Interviewer: The target is an SCP2 domain-containing protein from Nocardioides, possibly just one domain of it.

Target sequence: MTDQLKFFSEEWCAAAAAAHQGELAVRQSKTLKDPANFNRILGFGVTDRPDLVTQVEIVAGRVVSWSATNLHPEDQVFASFQGKVEHFREAAEGRTPAANLVMGGKVRLVRGTMKDAIENARALNVLIGAWGDLPTDWDV

Starting minibinder: SKEAEKIAARFKDFQDLIRFLKDLYRKTGNVSLIREIMKAYVKQQLGGIDSDEIFDQMLEVVKS

Predicted structure:
């Protein structure tokens, strides 16, 4: 398939959300201690690229929307991460757990706490790791 | 250990701890001490995490 979707584009976000309609949703839910009560908004952005941002809304442990904009106010965002495309790609392609990029400072925690990030490391690893299965054009 | 607890207590910022531990690993290779400092820090500053998986991942970061 030659349809590569620009990283963090509207089309990419739609594909990412669609991936959470099957087996990935079950696998993602299992990374949470109490999925039924996990209702969170996560943000992701690219360093020095304010045009490359996304927000993921999770309700009862499941991805329900994935916006290519900062749809929700900052004070409603549980955690927000910013990094270079190459680092997100590294995690997506399985070369490193995404949580290691956060703990090592390659992906910066812009909003939220390191405590919450470490407690949810498995969730983050699965979420970002699944991006590797999307037809992604990383040259953005 | 008491030594690890004292070292961990000096750090407020997680990234400063990681930089210190990377330097300690490079100079000494003392994984046992590094792991003790990590556990003390998590207990003192982050409210405790009961996962060897998390500490193994933190150690991977320190060794990188």
């Amino acid at each position: 398939m030659t349809d590569q979707l620009k990283f963090f584009s509207e089309e990419w976000c739609a594909a990412a959300a669609a991936a959470h309609q099957g087996e990935l949703a079950v696998r993602q839910s299992k990374t949470l201690k109490d999925p039924a009560n996990f209702n969170r908004i996560l943000g992701f952005g690219v360093t020095d690229r304010p045009d490359l941002v996304t927000q993921v809304e999770i309700v009862a442990g499941r991805v329900v929307s994935w916006s290519a904009t900062n749809l929700h106010p900052e004070d409603q965002v549980f955690a927000s991460f910013q990094g270079k495309v190459e680092h997100f790609r590294e995690a997506a392609e399985g070369r490193t757990p995404a949580a290691n990029l956060v703990m090592g400072g390659k992906v910066r925690l812009v909003r939220g706490t390191m405590k919450d990030a470490i407690e949810n490391a498995r969730a983050l690893n699965v979420l970002i790791g699944a991006w590797g299965d999307l037809p992604t054009d990383w040259d953005v | 250990s008491k030594e690890a607890e004292k070292i961990a207590a000096r750090f407020k910022d997680f990234q400063d701890l990681i930089r210190f531990l990377k330097d300690l690993y490079r100079k000494t290779g003392n994984v046992s001490l590094i792991r003790e400092i990590m556990k003390a820090y998590v207990k003192q500053q982050l409210g405790g995490i009961d996962s060897d998986e998390i500490f193994d991942q933190m150690l991977e970061v320190v060794k990188s």

Designer: Every structure and every change in binding described here is a computed prediction, not a measurement.

Interviewer: What happens when the binder takes F14G, L46K and E53A together?

Designer: That mutant is predicted to bind worse. In the starting design, the binder's F14, in helix 2, rests against the target's M103, M114 and I118. Its loop residue L46 leans on the target's K115, and E53, in helix 4, lies along the target's R122 and forms a salt bridge with it. The swaps remove all of this, and the binder settles in a different pose, with backbone hydrogen bonds from G14 to the target's N100 and from K46 to its K106. These seem a poor trade, though no single swap can be blamed. The starting design remains the running best.

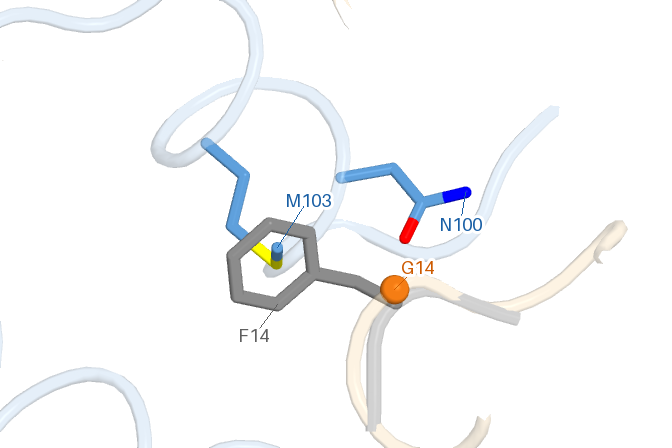
F14G near the target's N100 and M103, with the old binder laid onto the new pose, the old side chain in gray, the new residue in orange and target residues in blue. Only one of the repeated predictions is pictured each time, with dashes for its possible hydrogen bonds; the discussion ignores those that don't recur across predictions.

Interviewer: How about L46F, E60K and V61E?

Designer: Predicted binding is far worse. In helix 4, the binder's E60 normally hydrogen-bonds to the target's N100, while V61 sits against N100 and M103. This mutant reverses one charge, puts another beside a greasy methionine and enlarges the loop residue. It has no reliable placement on the target, so I can't separate the effects.

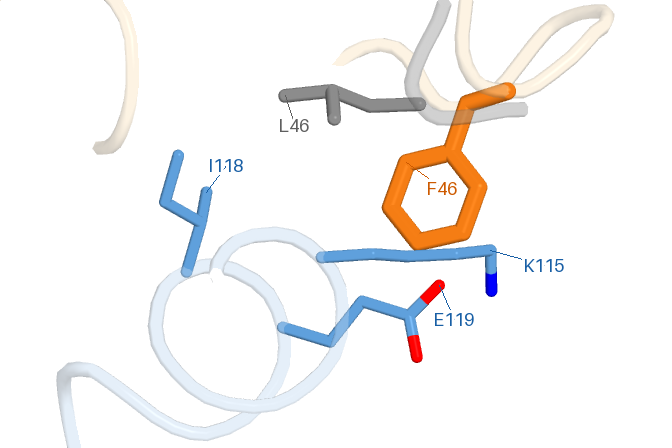
L46F with the target's K115, I118 and E119, the mutant laid onto the earlier design's pose.

Interviewer: And L46R alone?

Designer: It is predicted to bind far worse, with no convincing bound arrangement. The binder's leucine lies against the target's K115, a residue with a hydrocarbon stem and a positive tip. Arginine probably gives up a snug nonpolar fit while bringing like charges together.

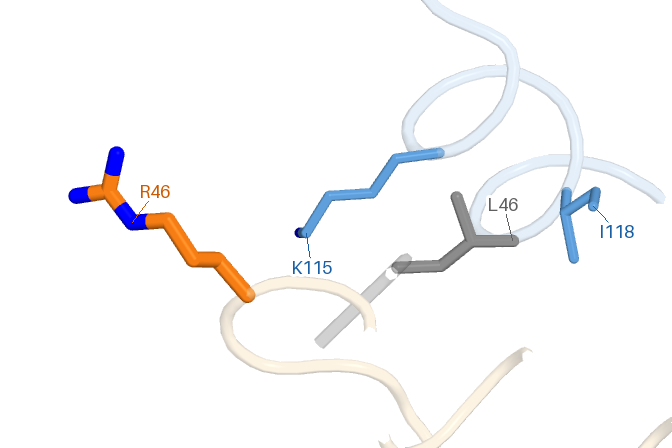
L46R beside the target's K115 and I118, the mutant laid onto the earlier design's pose.

Interviewer: What does V61F do?

Designer: Predicted binding stays about the same. The ring keeps valine's contacts with the target's N100 and M103 and reaches G104. The binder's Q15 adds a hydrogen bond to the backbone of the target's V102 and contact with G105, and the binder's I54 meets the target's E119. However, the binder's L46 leaves K115 and its E60 loses the hydrogen bond to N100. Gains and losses appear to cancel, and valine stays.

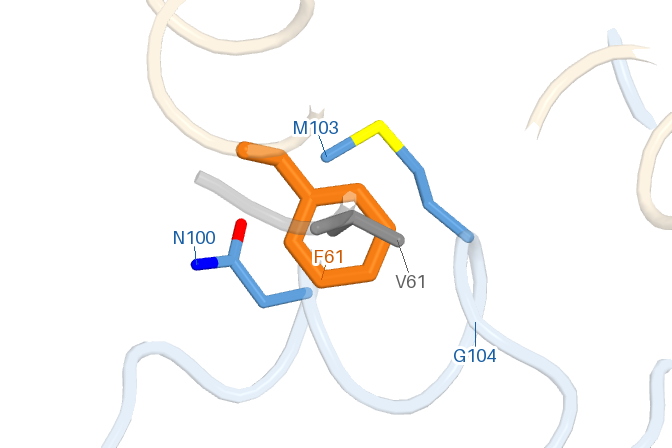
V61F with the target's N100, M103 and G104.

Interviewer: Suppose the swaps are F14A, L46M and I54M.

Designer: The prediction is far worse binding, without a dependable pose. Alanine strips away the ring that covers the target's M103, M114 and I118. Flexible methionines replace the binder's L46, next to the target's K115, and its I54, which only grazes the target's I118 and A121. All the new residues are nonpolar, so greasiness alone evidently isn't enough, but their separate effects are unknown.

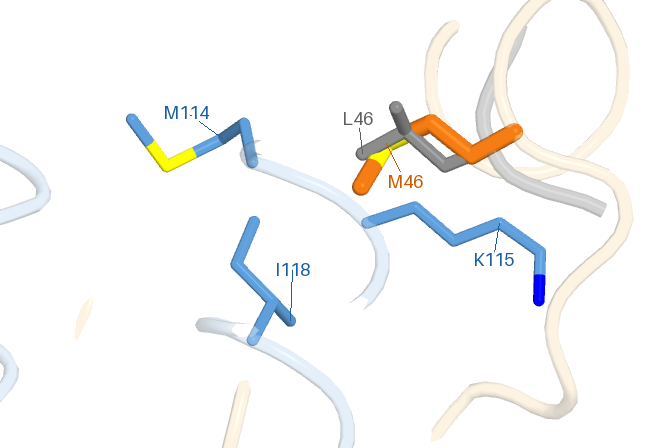
L46M near the target's M114, K115 and I118, the mutant laid onto the earlier design's pose.

Interviewer: Where does Q57M leave things?

Designer: This mutant is predicted to bind far better, and it becomes the running best. The binder's Q57, in helix 4, only brushes the target's P97, A99, N100, M103 and N125. Methionine settles against the target's A121. It is similar to glutamine in length and flexibility, but has no amide that needs hydrogen-bond partners when water is excluded. My inference is that a slender nonpolar chain suits the space beside that small alanine.

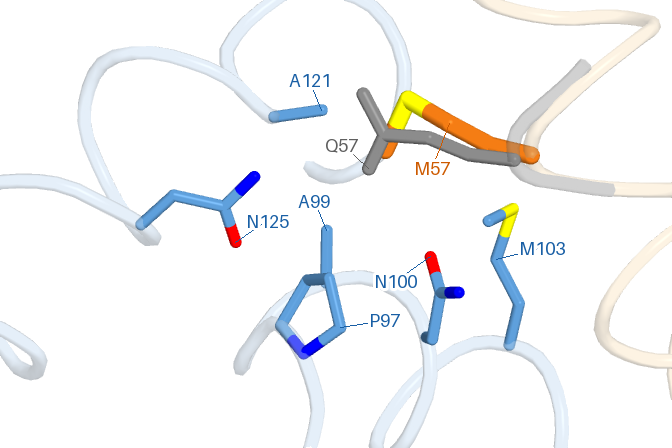
Q57M among the target's P97, A99, N100, M103, A121 and N125.

Interviewer: With M57 in place, what about L46A, E60D and V61G?

Designer: Far worse binding is predicted, and no pose can be trusted. Each swap shortens a binder side chain that touches the target: L46 at K115, E60 at N100, and V61 at N100 and M103. Glycine also tends to loosen a helix. Lost reach and a less stable helix 4 could both contribute.

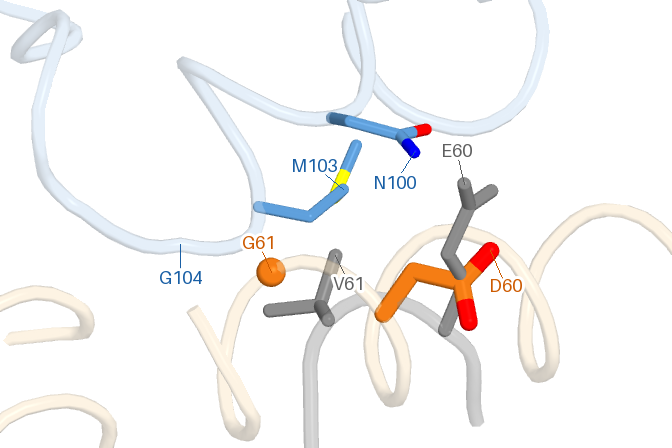
V61G and E60D with the target's N100, M103 and G104.

Interviewer: How does M57L compare?

Designer: It is predicted to bind worse than the running best. Leucine gives up methionine's steady contact with the target's A121 and merely skims that residue, along with P97, N100, M103 and N125. It is hydrophobic too, but shorter and branched, which suggests that shape matters here.

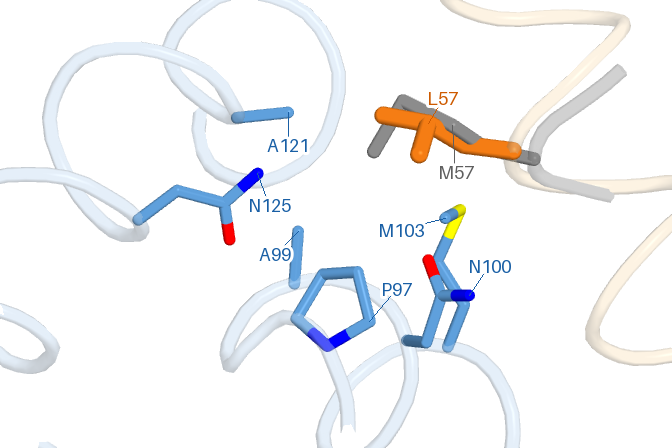
M57L among the target's P97, A99, N100, M103, A121 and N125.

Interviewer: What comes of L46P, I49N and E53D?

Designer: Together they are predicted to bind far worse, and the binder finds no clear position. Its loop normally sets L46 against the target's K115 and I49 against I118 and E119, while its E53 lies along the target's R122. Proline constrains the loop backbone, asparagine makes a nonpolar contact polar, and aspartate shortens the reach toward the arginine. Any of these might be responsible.

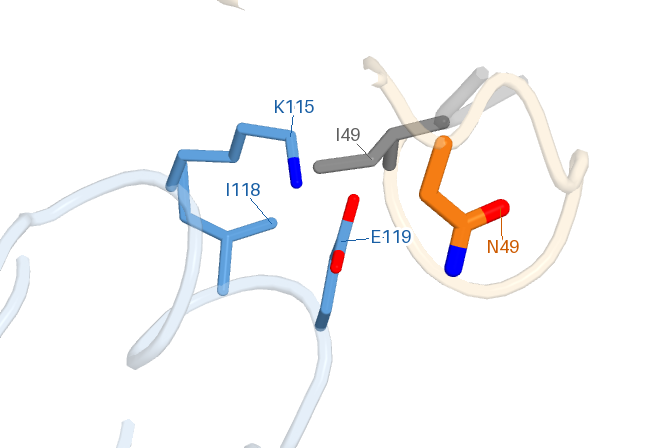
I49N beside the target's K115, I118 and E119.

Interviewer: What about L17F?

Designer: There is essentially no change in predicted binding. This position in the binder's helix 2 makes no lasting contact with the target as either leucine or phenylalanine, so the ring adds nothing directly to the interface. The running best keeps leucine.

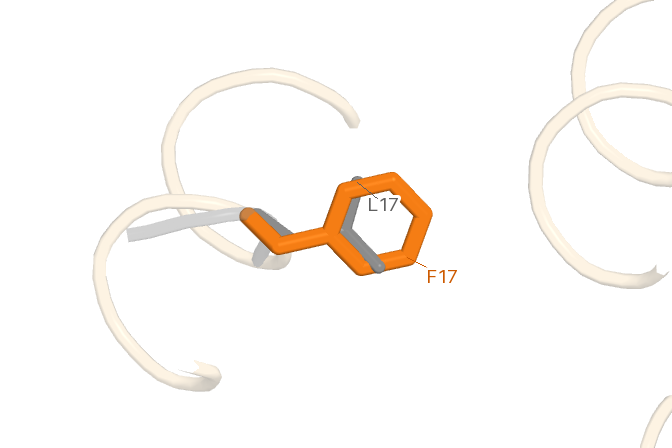
L17F in the binder, with no target residue close enough to be drawn.

Interviewer: And S32K?

Designer: That mutant is predicted to bind about as well as the running best, which stays as it is. Neither serine nor lysine at this spot in the binder's helix 3 engages the target steadily, so the added charge has no evident partner there.

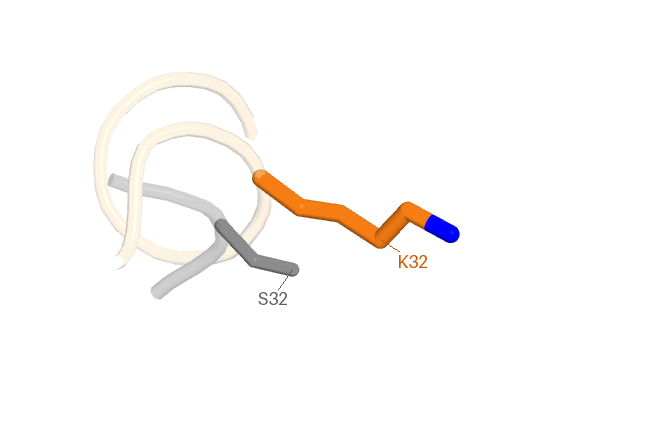
S32K in the binder, with no target residue near enough to show.

Interviewer: What is the effect of V61L?

Designer: Binding is predicted to get worse. Leucine keeps the target's M103 and reaches G104, but lets go of N100, and the binder's E60 loses its hydrogen bond to N100 as well. The binder's M57 also leaves the target's A121, instead touching P97 and making a backbone hydrogen bond with N100. Positions 57 and 61 are about a helical turn apart, so leucine may cost something by dislodging its neighbour.

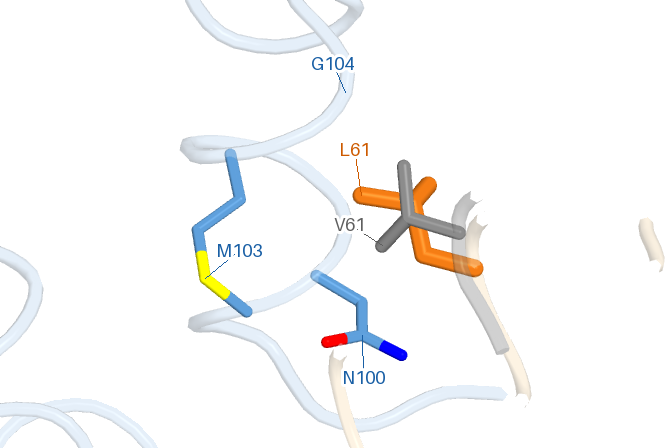
V61L with the target's N100, M103 and G104.

Interviewer: And V61Y at the same position?

Designer: Predicted binding is roughly level, so valine stays. Like phenylalanine, tyrosine covers the target's N100, M103 and G104. The binder's Q15 gains contact with the target's G105, and its M58 with I118, while its E60 again loses the hydrogen bond to N100. Both rings lose that bond without a net penalty, so its loss alone probably doesn't explain the leucine result. Unlike leucine, they stay in touch with N100 themselves.

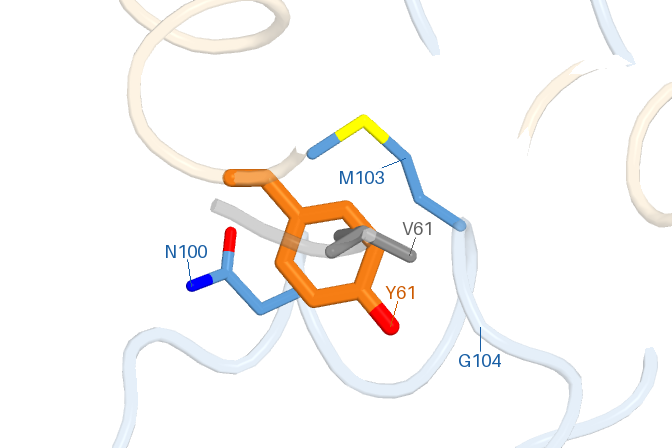
V61Y with the target's N100, M103 and G104.

Interviewer: What does F14H give?

Designer: A mutant predicted to bind far worse. Histidine still touches the target's M103 and M114, and adds a hydrogen bond to the M103 backbone, but it no longer reaches I118. The binder's M57 also shifts from the target's A121 to A99. A smaller, more polar ring seems a poor match for this hydrophobic patch, even with the new bond.

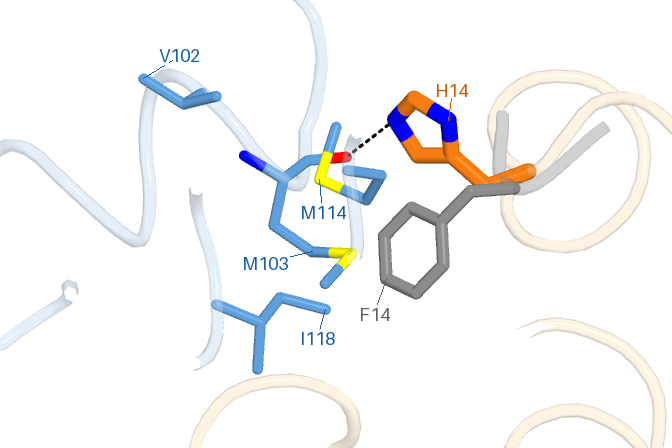
F14H with the target's V102, M103, M114 and I118.

Interviewer: How does M57F fare?

Designer: It too is predicted to bind far worse. Phenylalanine keeps the contact with the target's A121 and adds one with M103, so the contacts don't explain the drop. Perhaps a broad, rigid ring fits awkwardly where methionine can bend. Simply touching A121 is not sufficient.

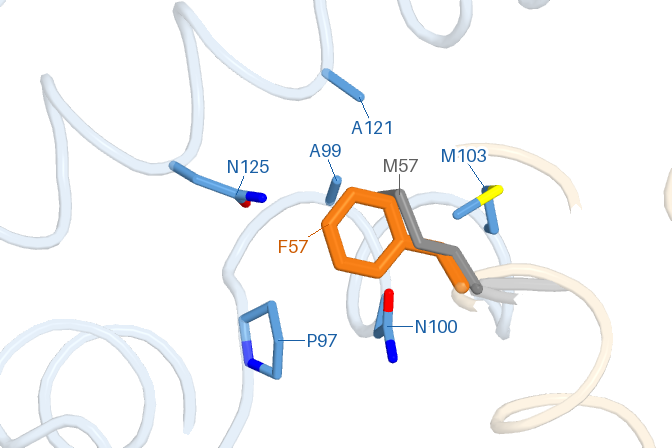
M57F among the target's P97, A99, N100, M103, A121 and N125.

Interviewer: What about F14Y?

Designer: Predicted binding is far worse. Tyrosine retains phenylalanine's contacts with the target's M103, M114 and I118, and it hydrogen-bonds to the M103 backbone, so no missing contact accounts for this. What it shares with histidine is a polar group on the ring. I infer that shedding water from that group, or positioning it, costs more than the hydrogen bond returns.

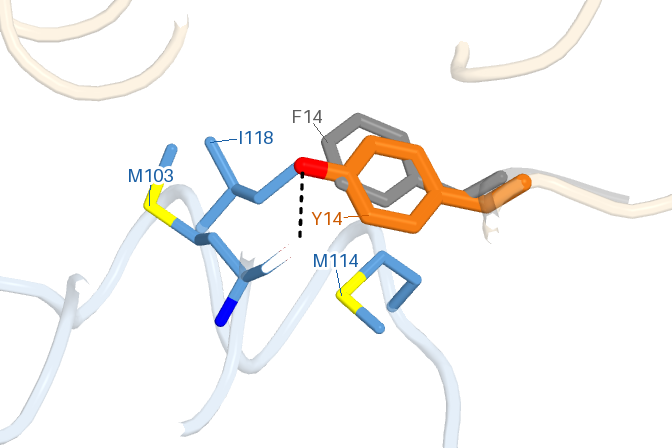
F14Y against the target's M103, M114 and I118.

Interviewer: Take F14M, I49N and M57Y together.

Designer: That combination is predicted to bind far worse and yields no credible pose. The binder loses its ring against the target's M103, M114 and I118, its nonpolar loop contact with I118 and E119, and its slim methionine at A121. The result agrees with the single swaps at binder positions 14 and 57, but doesn't isolate any of these changes.

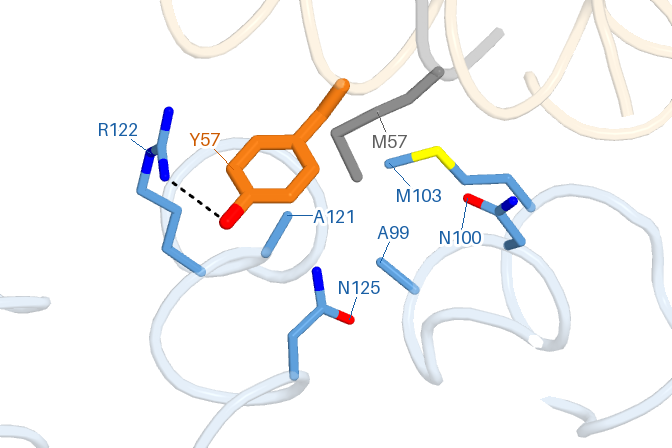
M57Y near the target's A99, N100, M103, A121, R122 and N125.

Interviewer: What happens with L17F, S32K and V42A combined?

Designer: This mutant is predicted to bind better, and it becomes the running best with all three swaps. None of these binder positions holds a steady contact with the target, before or after. The visible difference is that the binder's L46 now also rests on the target's I118. Repacking within the binder might seat the loop differently. L17F and S32K each make little difference alone, but V42A, in helix 3, never appears by itself, so I can't tell whether it or the combination is responsible.

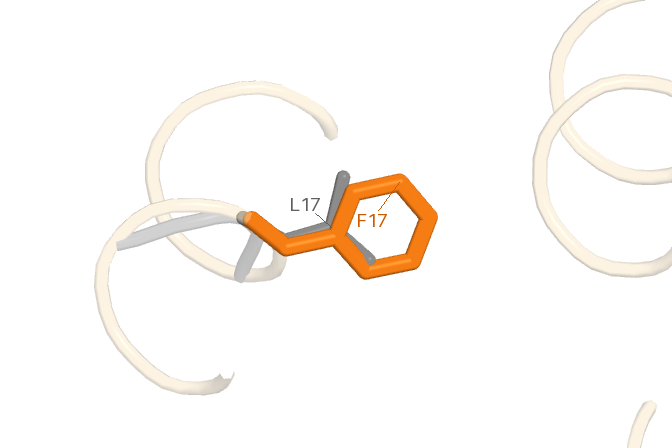
L17F in the binder, with no target residue within drawing distance.

Interviewer: And E53W on that background?

Designer: Predicted binding hardly changes, so glutamate stays. Tryptophan keeps the contact with the target's R122 and extends to A121, while the binder's M57 picks up the target's M103. An aromatic face can lie against arginine, which may make up for the lost negative charge, but the extra contact brings no clear advantage.

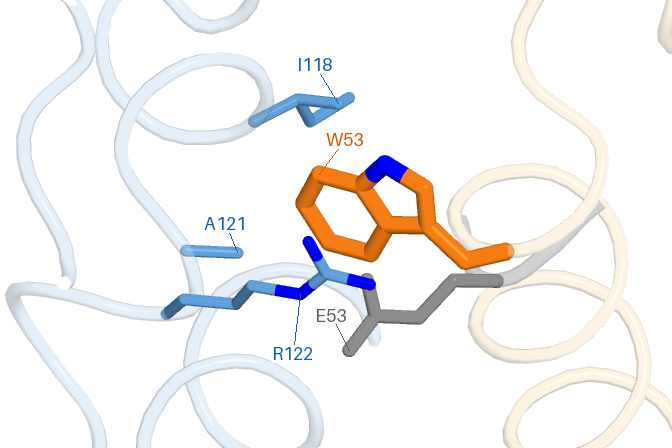
E53W with the target's I118, A121 and R122.

Interviewer: Which design is best overall?

Designer: The one carrying L17F, S32K, V42A and Q57M. It is predicted to bind far better than the start, and its modelled interface is confident.

Its sequence is: SKEAEKIAARFKDFQDFIRFLKDLYRKTGNVKLIREIMKAYAKQQLGGIDSDEIFDMMLEVVKS

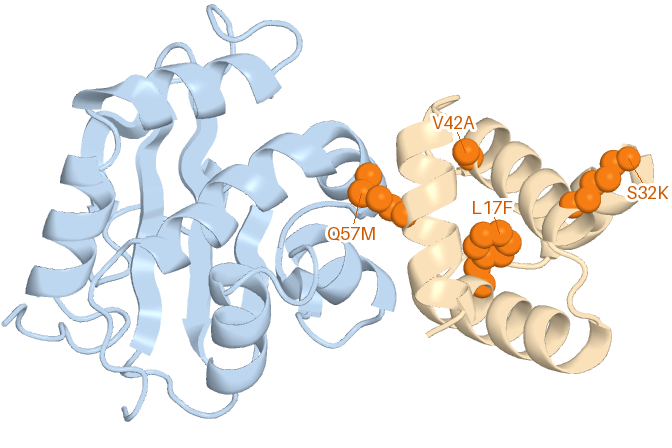
The whole final complex, with the target in pale blue, the binder in pale orange and the side chains that differ from the start as orange spheres.

Interviewer: So what does this target want from a binder?

Designer: The predictions favor closely fitted nonpolar side chains over the target's M103, M114, I118 and A121. The clearest preferences are at binder position 14, for phenylalanine rather than a polar ring, and at 57, for slender methionine rather than glutamine, leucine or phenylalanine. In the loop, they favor keeping L46 against the target's K115 and I118, and avoiding arginine there. The binder's I49, on the target's I118 and E119, is also worth keeping, though it only changes alongside other swaps.

Around these, the binder's I54 and M58 cover the target's I118 and M103, while its Q15 and E60 hydrogen-bond to the M103 backbone and to N100. Binder position 61 accepts valine or an aromatic ring more readily than leucine, and position 53 accepts glutamate or tryptophan against the target's R122. Swaps away from the interface may help in combination. Above all, the predictions argue against adding hydrogen bonds or bulk at the expense of the nonpolar fit at binder positions 14 and 57.